Mutating a nanobody against a phage ABA sandwich domain

The surface that the nanobody covered was mostly helical, with nonpolar and aromatic side chains bordered by charged ones and by short loops. It belonged to a phage ABA sandwich domain-containing protein from Bacillaceae, of which the sequence here may be a single domain.

Target sequence: MNKKDRIVREILGWKEHGKNCWYDVEKDAFVHESYFLPEKFMEHAMVIVKKLEMFGVKYRTNGVSIVCFDNAVGTGATLPEAITDAAYALIEDYYSVAENRS

Starting nanobody: QVQLQESGGGLVQPGGSLRLSCSASGSTISSYIMGWYRQALGKQRELVANIARGGNTYYIDSVKGRFTISRDNAKNMVYLQMNSLKPEDTAVYFCNARLFPFTSSGDEDNYWGQGTQVTVSS

Computed backbone of the complex, before any changes:
Amino acid sequence: MNKKDRIVREILGWKEHGKNCWYDVEKDAFVHESYFLPEKFMEHAMVIVKKLEMFGVKYRTNGVSIVCFDNAVGTGATLPEAITDAAYALIEDYYSVAENRS
Amino acid sequence: QVQLQESGGGLVQPGGSLRLSCSASGSTISSYIMGWYRQALGKQRELVANIARGGNTYYIDSVKGRFTISRDNAKNMVYLQMNSLKPEDTAVYFCNARLFPFTSSGDEDNYWGQGTQVTVSS
């Protein structure tokens, strides 16, 4: 599973629907994977940011290349890339903590 | 593995205040994001407020400035202070505990209380 697919599934809660398509349960809308490019477009990256903020995650950035979601740090050549990288790092942090429950 | 029990609901006049409590058992809440959701008759359950493990909070626009979520990890309690109540706040209020700040379908990591009724009527 690539980073984008993991972010879409875990953070956004979209459900797989056929090949290359997702179902956004909250909006009752289908989204082809080519129409959600959070590493490329700031508007798409902000979907991720806003979802995380709803759960109380702090979003911090230098505005260019470094993003933090709480203590998870991401970097990129552009802000959208840094947001996506940080979101993936946050997922990895939480799954690391969850392993201590069993 | 976490059991949640809400209390503090009731009937109140517009402009009044209530404080909801959520008691957790089975596990400590220290690792959980805690939240309050509400469901009005004939409507879908909606988020009211979340409080992260480190204490950072989020509120929906319609309650900002009127409601305050707080947590006491030592007592395993979460609270929702509701001030300046309006008839549109009438709903069943549910306490929620989740491990992940994610929407994903992990029901085994997402726990709900039974709800407490809040009715705001003159």
């Amino acid at each position: 599973m690539n980073k984008k697919d993991r972010i879409v599934r875990e953070i956004l809660g979209w459900k797989e629907h056929g090949k290359n398509c997702w179902y956004d349960v909250e909006k009752d809308a289908f989204v082809h994977e080519s129409y959600f490019l959070p590493e490329k477009f700031m508007e798409h990256a902000m979907v991720i940011v806003k979802k995380l903020e709803m759960f109380g995650v702090k979003y911090r950035t230098n505005g260019v290349s470094i993003v933090c979601f709480d203590n998870a740090v991401g970097t990129g050549a552009t802000l959208p890339e840094a947001i996506t990288d940080a979101a993936y790092a946050l997922i990895e942090d939480y799954y690391s903590v969850a392993e201590n429950r069993s | 593995q976490v059991q949640l029990q809400e209390s503090g609901g009731g009937l109140v006049q517009p402009g009044g205040s209530l404080r909801l409590s959520c008691s957790a058992s089975g596990s400590t809440i220290s690792s959980y994001i805690m939240g309050w959701y509400r469901q009005a008759l004939g409507k879908q359950r909606e988020l009211v407020a979340n409080i992260a493990r480190g204490g950072n909070t989020y509120y929906i626009d319609s309650v900002k400035g009127r409601f305050t979520i707080s947590r006491d990890n030592a007592k395993n309690m979460v609270y929702l202070q509701m001030n300046s109540l309006k008839p549109e706040d009438t709903a069943v209020y549910f306490c929620n505990a989740r491990l992940f700040p994610f929407t994903s379908s992990g029901d085994e990591d997402n726990y709900w209380g039974q709800g407490t009724q809040v009715t705001v009527s003159s």

All structures and outcomes were computed, and none was confirmed by experiment. Residues are numbered sequentially along each chain, not by an antibody scheme. At the start, the binder's CDR2 loop lay along target residues E53 to K58, while its CDR3 loop reached target E10, I11, F55 and Y94. Each round was compared with the reference, the best design up to that point.

Round 1. For the binder carrying D to E at position 109, predicted association with the target was on par with the reference. Neither side chain made a lasting target contact from this CDR3 position, so lengthening it while keeping its charge probably mattered little. The starting design remained the reference.

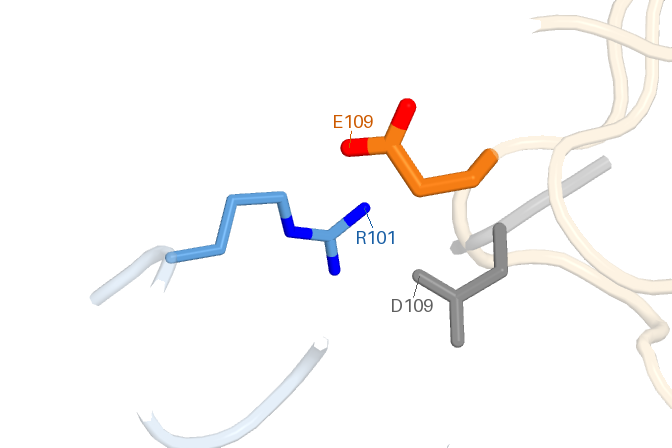
D to E at position 109 near target R101, with the old side chain in gray, the new one in orange and the target in blue. Throughout, dashed lines are the polar contacts of just the one model drawn; some don't hold up in repeat predictions, and the text doesn't count them.

Round 2. Versus the reference, P to A at position 101 was predicted to bind far worse. This CDR3 proline had nestled against target F55, V57 and Y94, and the alanine variant could not be placed reliably. Proline offers a nonpolar ring and restrains the backbone, and either property may have been missed. The mutation was dropped.

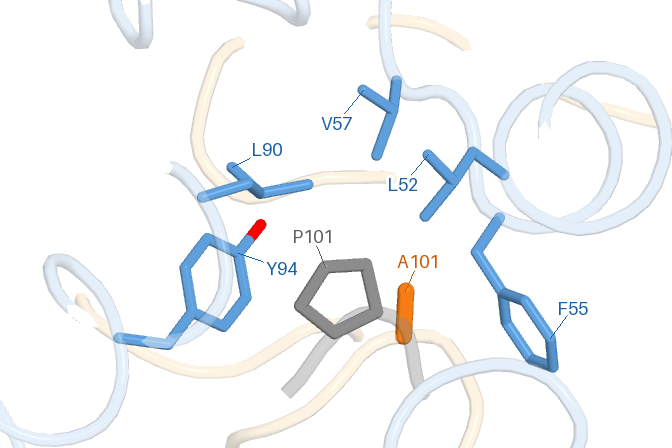
P to A at position 101, with target F55, V57 and Y94.

Round 3. With R to Q at position 98, predicted affinity was much lower than the reference's. The CDR3 arginine had rested on target F55, whereas the glutamine variant had no trustworthy binding geometry. Arginine's flat, charged tip can lie favorably on an aromatic ring, which a shorter, neutral amide may not have matched. Arginine stayed.

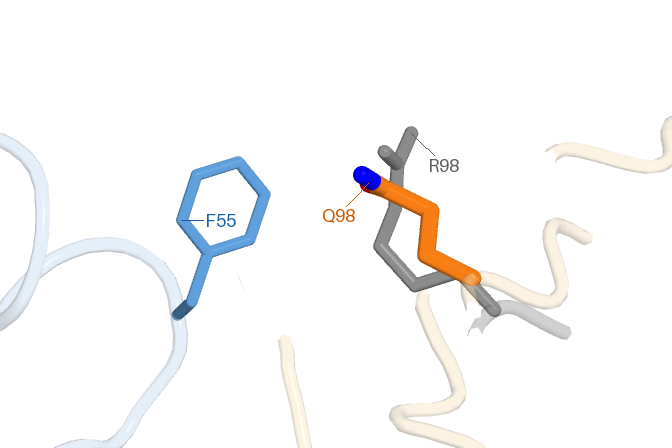
R to Q at position 98, with target F55.

Round 4. For the binder carrying A to T at position 52, F to I at position 100 and D to Q at position 109, modelled association was strongly disfavored relative to the reference. Binder A52 in CDR2 had sat against target G56, and binder F100 in CDR3 against target Y94, Y95 and A98; position 109 had no stable partner. The variant's placement was uncertain. Crowding at 52 or losing the ring at 100 could have contributed, but the mutations were not separated, and none was kept.

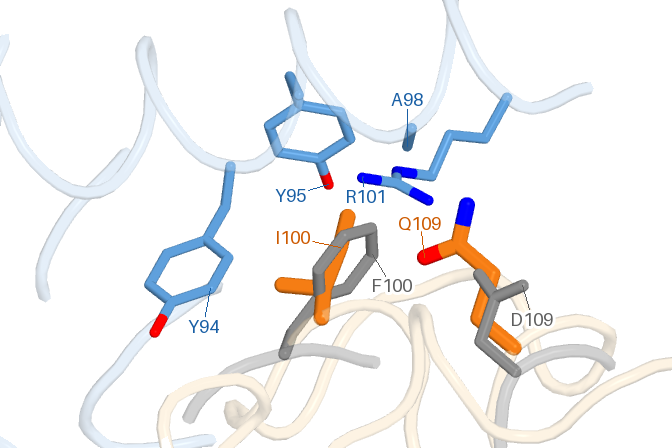
F to I at position 100 and D to Q at position 109, with target Y94, Y95, A98 and R101.

Round 5. Versus the reference, P to S at position 101 was expected to bind much more weakly. No dependable arrangement replaced the proline's contacts with target F55, V57 and Y94. Small polar and small nonpolar replacements had now fared alike, suggesting that the ring itself mattered. Proline was retained.

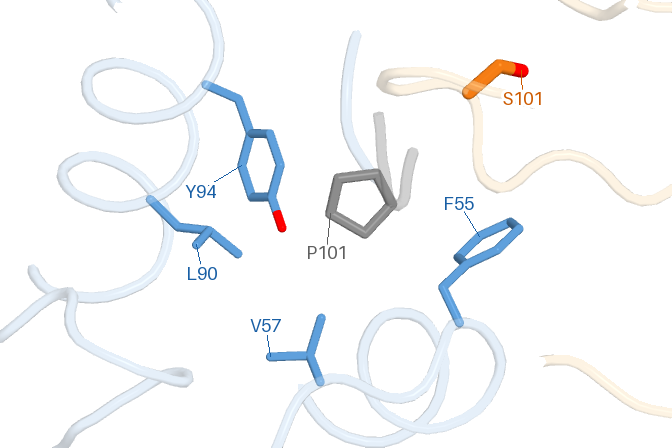
P to S at position 101, laid onto the earlier design's pose, with target F55, V57 and Y94.

Round 6. With I to M at position 33, computed affinity fell far below the reference's. This CDR1 isoleucine had only grazed target F55, yet the methionine variant could not be positioned with confidence. So light a contact did not explain the drop, though the branched side chain may have helped support the neighboring loops. The mutation was discarded.

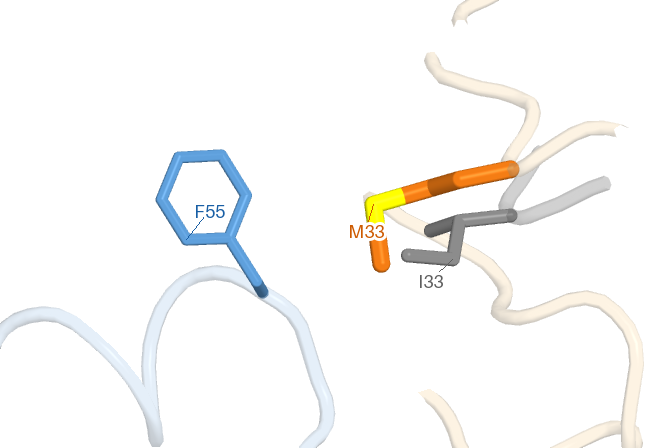
I to M at position 33, with target F55.

Round 7. For the binder carrying S to M at position 104, predicted association was heavily disfavored relative to the reference. The CDR3 serine had lain against target E10, hydrogen bonding to it through both backbone and side chain. The methionine variant had no reliable placement, perhaps because a long side chain did not fit so close to the target helix. The reference was unchanged.

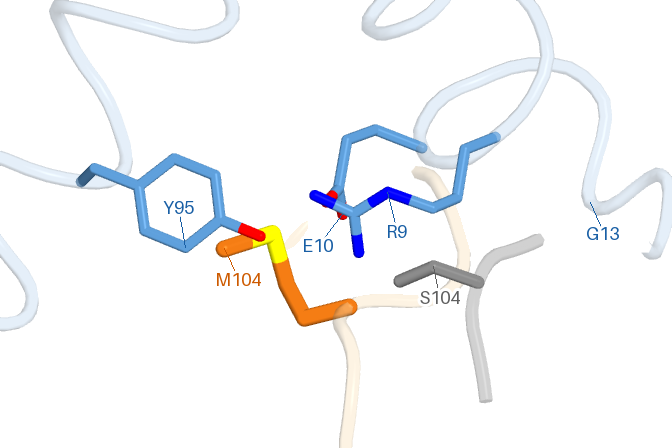
S to M at position 104, laid onto the earlier design's pose, with target R9, E10 and G13.

Round 8. Versus the reference, N to G at position 50, Y to Q at position 58 and F to L at position 100 together were predicted to bind far worse. In CDR2, binder N50 had hydrogen bonded to the backbone of target M54 and touched target F55, while binder Y58 covered target E53 and M54. Binder F100 had met the helix bearing target Y94. The variant's binding geometry was unresolved, and the blame could not be divided among the lost amide and rings. All were restored.

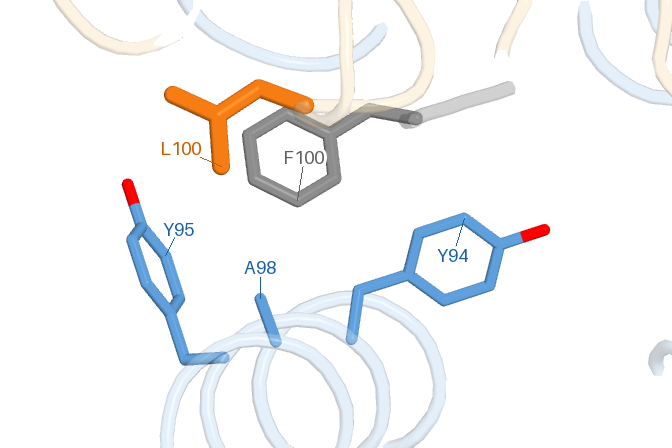
F to L at position 100, with target Y94, Y95 and A98.

Round 9. With R to K at position 98, expected affinity was far lower than the reference's. The arginine's contact with target F55 gave way to an uncertain pose, as it had with glutamine. Since lysine preserved the positive charge, the shape or hydrogen bonding of arginine's guanidinium group was probably what counted. Arginine again stayed.

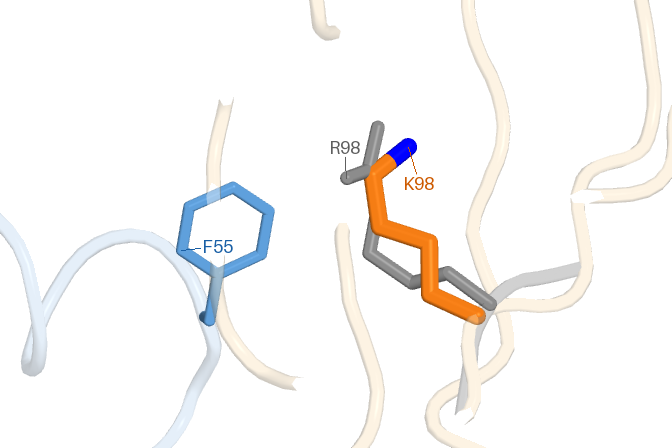
R to K at position 98, with target F55.

Round 10. For the binder carrying S to I at position 31, F to H at position 100 and S to A at position 104, predicted association was favored over the reference. Position 31, in CDR1, had no steady partner before or after. Binder H100 kept the contact with target Y94 but gave up Y95 and A98. Binder A104 still lay against target E10 and kept the backbone hydrogen bond, suggesting that the serine hydroxyl was dispensable. Binder R53 in CDR2 lost its hydrogen bond and close contact with target Y94. These losses did not explain the gain, and no single mutation could be credited. The triple mutant became the reference.

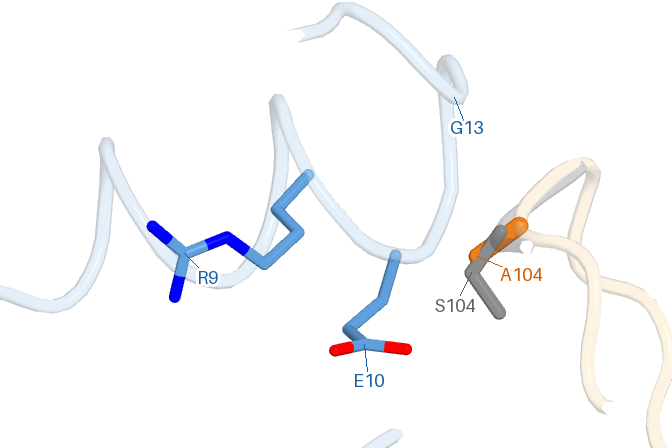
S to A at position 104, with target R9, E10 and G13.

Round 11. Versus the reference, T to L at position 103 was predicted to bind about equally well. Both CDR3 residues made backbone hydrogen bonds with target E10 and I11 and touched target L12. Leucine lost the side-chain hydrogen bond to the backbone of target I11 and the contact with target G13, but reached target K51 and F55. The trade seemed to balance, and threonine stayed.

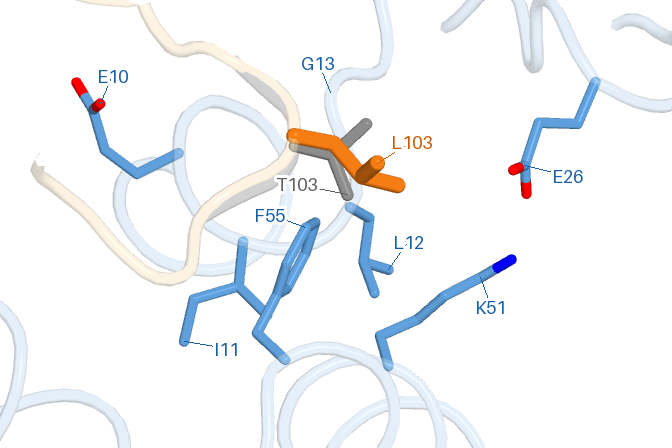
T to L at position 103, with target E10, I11, L12, G13, K51 and F55.

Round 12. With I to L at position 33, R to S at position 53 and F to L at position 102, modelled affinity was much lower than the reference's. Binder I33 and R53 had only brushed target F55 and Y94, respectively. Binder F102 in CDR3 had been surrounded by target E10, I11, L52, L90, I91, Y94 and Y95, a largely nonpolar pocket. The variant could not be placed dependably, and the responsible mutation could not be identified. None was carried forward.

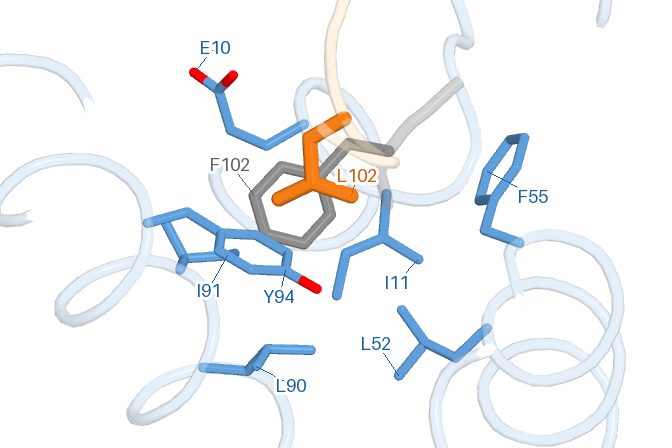
F to L at position 102, with target E10, I11, L52, L90, I91 and Y94.

Round 13. For the binder carrying F to G at position 102, computed association was favored over the reference. The ring's pocket contacts vanished, the pose shifted, and the glycine made backbone hydrogen bonds with target E10 and I11. In CDR1, binder I31 now met target V97 and R101, and binder Y32 hydrogen bonded to target R101. Binder framework residue L47 left target M54, binder P101 left target V57, and binder N56 lost its hydrogen bond to target G56. Removing the bulky ring apparently let the loop settle differently and brought CDR1 into reach. This variant became the reference.

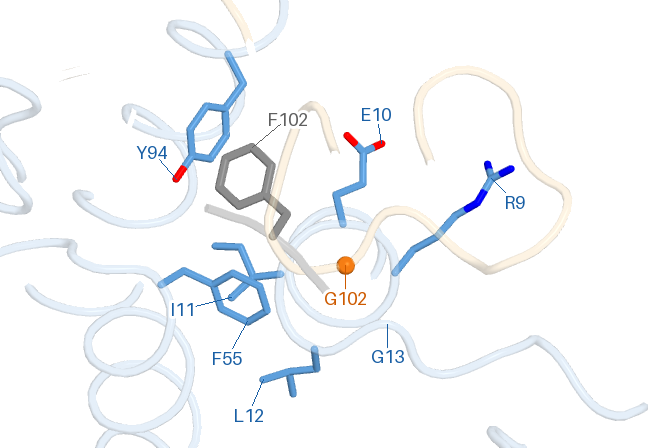
F to G at position 102, with target E10, I11, F55 and Y94.

Round 14. Versus the reference, R to H at position 53 was expected to bind far worse. In the shifted pose, the arginine had formed a salt bridge with target D93 and leaned on target Y94. Histidine, shorter and mostly neutral, kept only the Y94 contact. Binder I33 also lost target Y94, while binder L99 and H100 lost interactions with target Y95. A new hydrogen bond from binder N56 to target D70 evidently did not compensate. The salt bridge appeared to be an anchor, and arginine was kept.

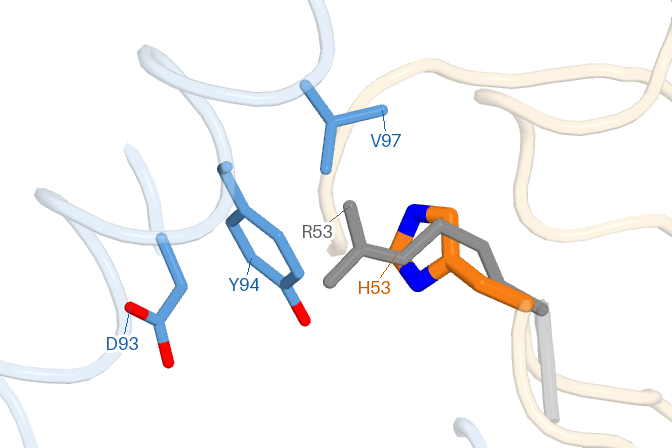
R to H at position 53, with target D93, Y94 and V97.

Round 15. With H to F at position 100, restoring the original residue, predicted affinity was similar to the reference's. Both rings lay against target E10, Y94 and Y95. Phenylalanine added target I91 but could not make histidine's hydrogen bonds to target Y95 and the E10 backbone. Binder I33 and P101 also lost target Y94, and binder L99 lost target Y95. Nonpolar burial may have offset these losses. Histidine stayed.

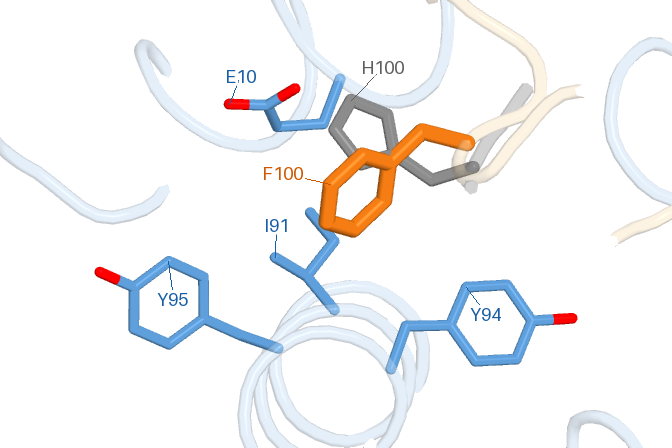
H to F at position 100, with target E10, I91, Y94 and Y95.

Round 16. For the binder carrying T to L at position 103, now alongside G102, predicted association was favored over the reference. Threonine had only skimmed target E10, and leucine had no lasting target contact. Binder L99 lost target Y95, and binder G102 lost its backbone hydrogen bond with target I11. The contacts did not account for the gain, though an effect on loop shape was possible. A mutation that was neutral in round 11 thus helped in a different setting, and the variant became the reference.

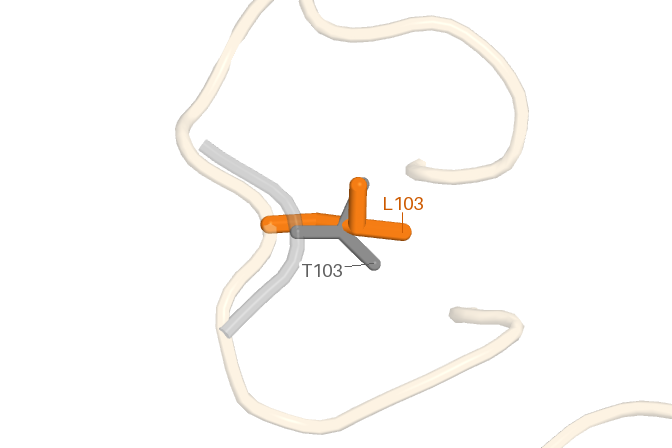
T to L at position 103, with no target residue close enough to be drawn.

Round 17. Versus the reference, N to S at position 50 was modelled as binding about equally well. Serine preserved both the hydrogen bond to the backbone of target M54 and the contact with target F55, while binder L47 regained target M54. Either small polar side chain seemed adequate here. Asparagine was retained.

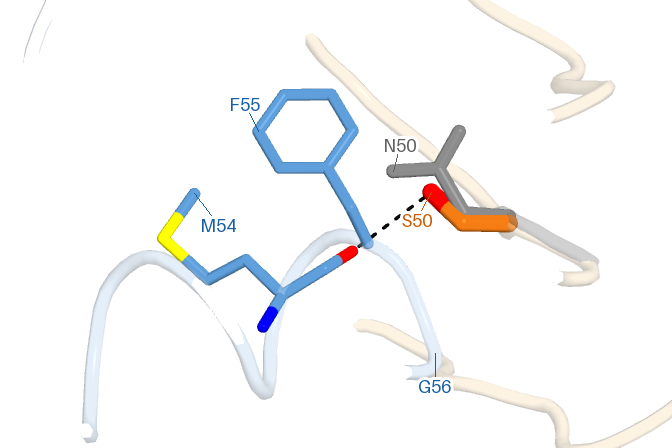
N to S at position 50, with target M54, F55 and G56.

Round 18. With I to A at position 33, R to Y at position 53 and D to M at position 109, computed affinity was far below the reference's. By this stage, binder I33 lay against target F55 and Y94. Binder R53 paired with target D93 and touched target Y94 and V97, and binder D109 formed a salt bridge with target R101. The variant had no credible placement. Removing these charges and shrinking a nonpolar side chain could each have hurt, and all the mutations were dropped.

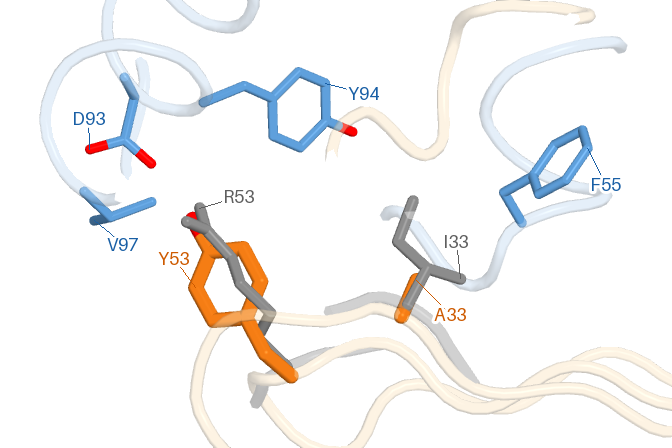
R to Y at position 53 and I to A at position 33, laid onto the earlier design's pose, with target F55, D93, Y94 and V97.

Round 19. For the binder carrying R to Y at position 53, R to Y at position 98 and D to G at position 107, predicted association was strongly disfavored relative to the reference. Binder R53 had paired with target D93, binder R98 had rested on target F55, and binder D107 in CDR3 had just reached target K15. The variant's pose was unreliable. The result agreed with the earlier single replacements of either arginine, without isolating a cause. The reference stood.

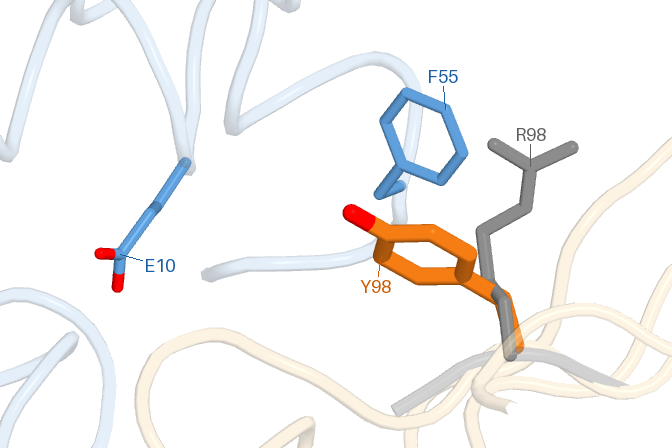
R to Y at position 98, laid onto the earlier design's pose, with target E10 and F55.

The best design overall came from round 16. It differed from the start by S to I at position 31, F to H at position 100, F to G at position 102, T to L at position 103 and S to A at position 104. It was predicted to bind far better than the starting nanobody, although its modelled interface was only moderately confident.

Final nanobody: QVQLQESGGGLVQPGGSLRLSCSASGSTISIYIMGWYRQALGKQRELVANIARGGNTYYIDSVKGRFTISRDNAKNMVYLQMNSLKPEDTAVYFCNARLHPGLASGDEDNYWGQGTQVTVSS

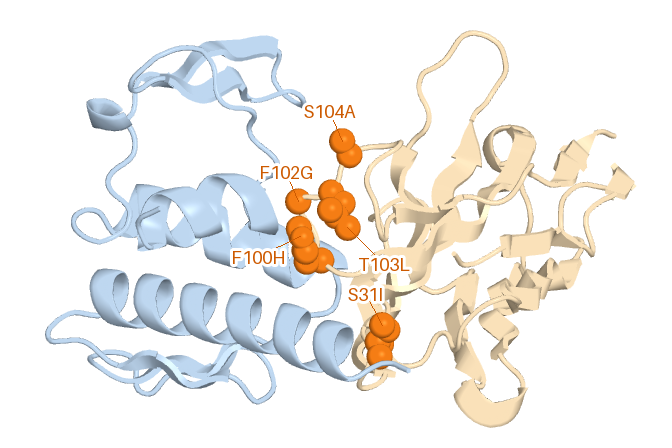
The whole final complex, with the target in pale blue, the binder in pale orange and side chains that differ from the start as orange spheres.

The predictions favored a binder that covered target F55 and Y94 with a branched isoleucine at position 33, arginine at 98 and proline at 101. Around this center, they favored arginine at binder position 53 to pair with target D93, a small hydrogen-bonding side chain at 50 for the backbone of target M54, and a histidine or phenylalanine ring at 100 against target Y94 and Y95. Glycine at binder position 102 was preferred to phenylalanine and brought the backbone against target E10. With that glycine present, leucine at 103 was preferred despite making no steady contact. Binder I31, Y32 and D109 engaged target R101, and binder Y58 covered target E53 and M54, though their separate contributions in the final pose were untested.

The predictions argued against replacing binder R53, R98 or P101, even with lysine at 98, and against methionine at 33 or at 104, where small side chains were tolerated. They also cautioned against judging a residue by its contacts alone, since the lightly touching I33 was sensitive to mutation and the well-enclosed F102 was better removed.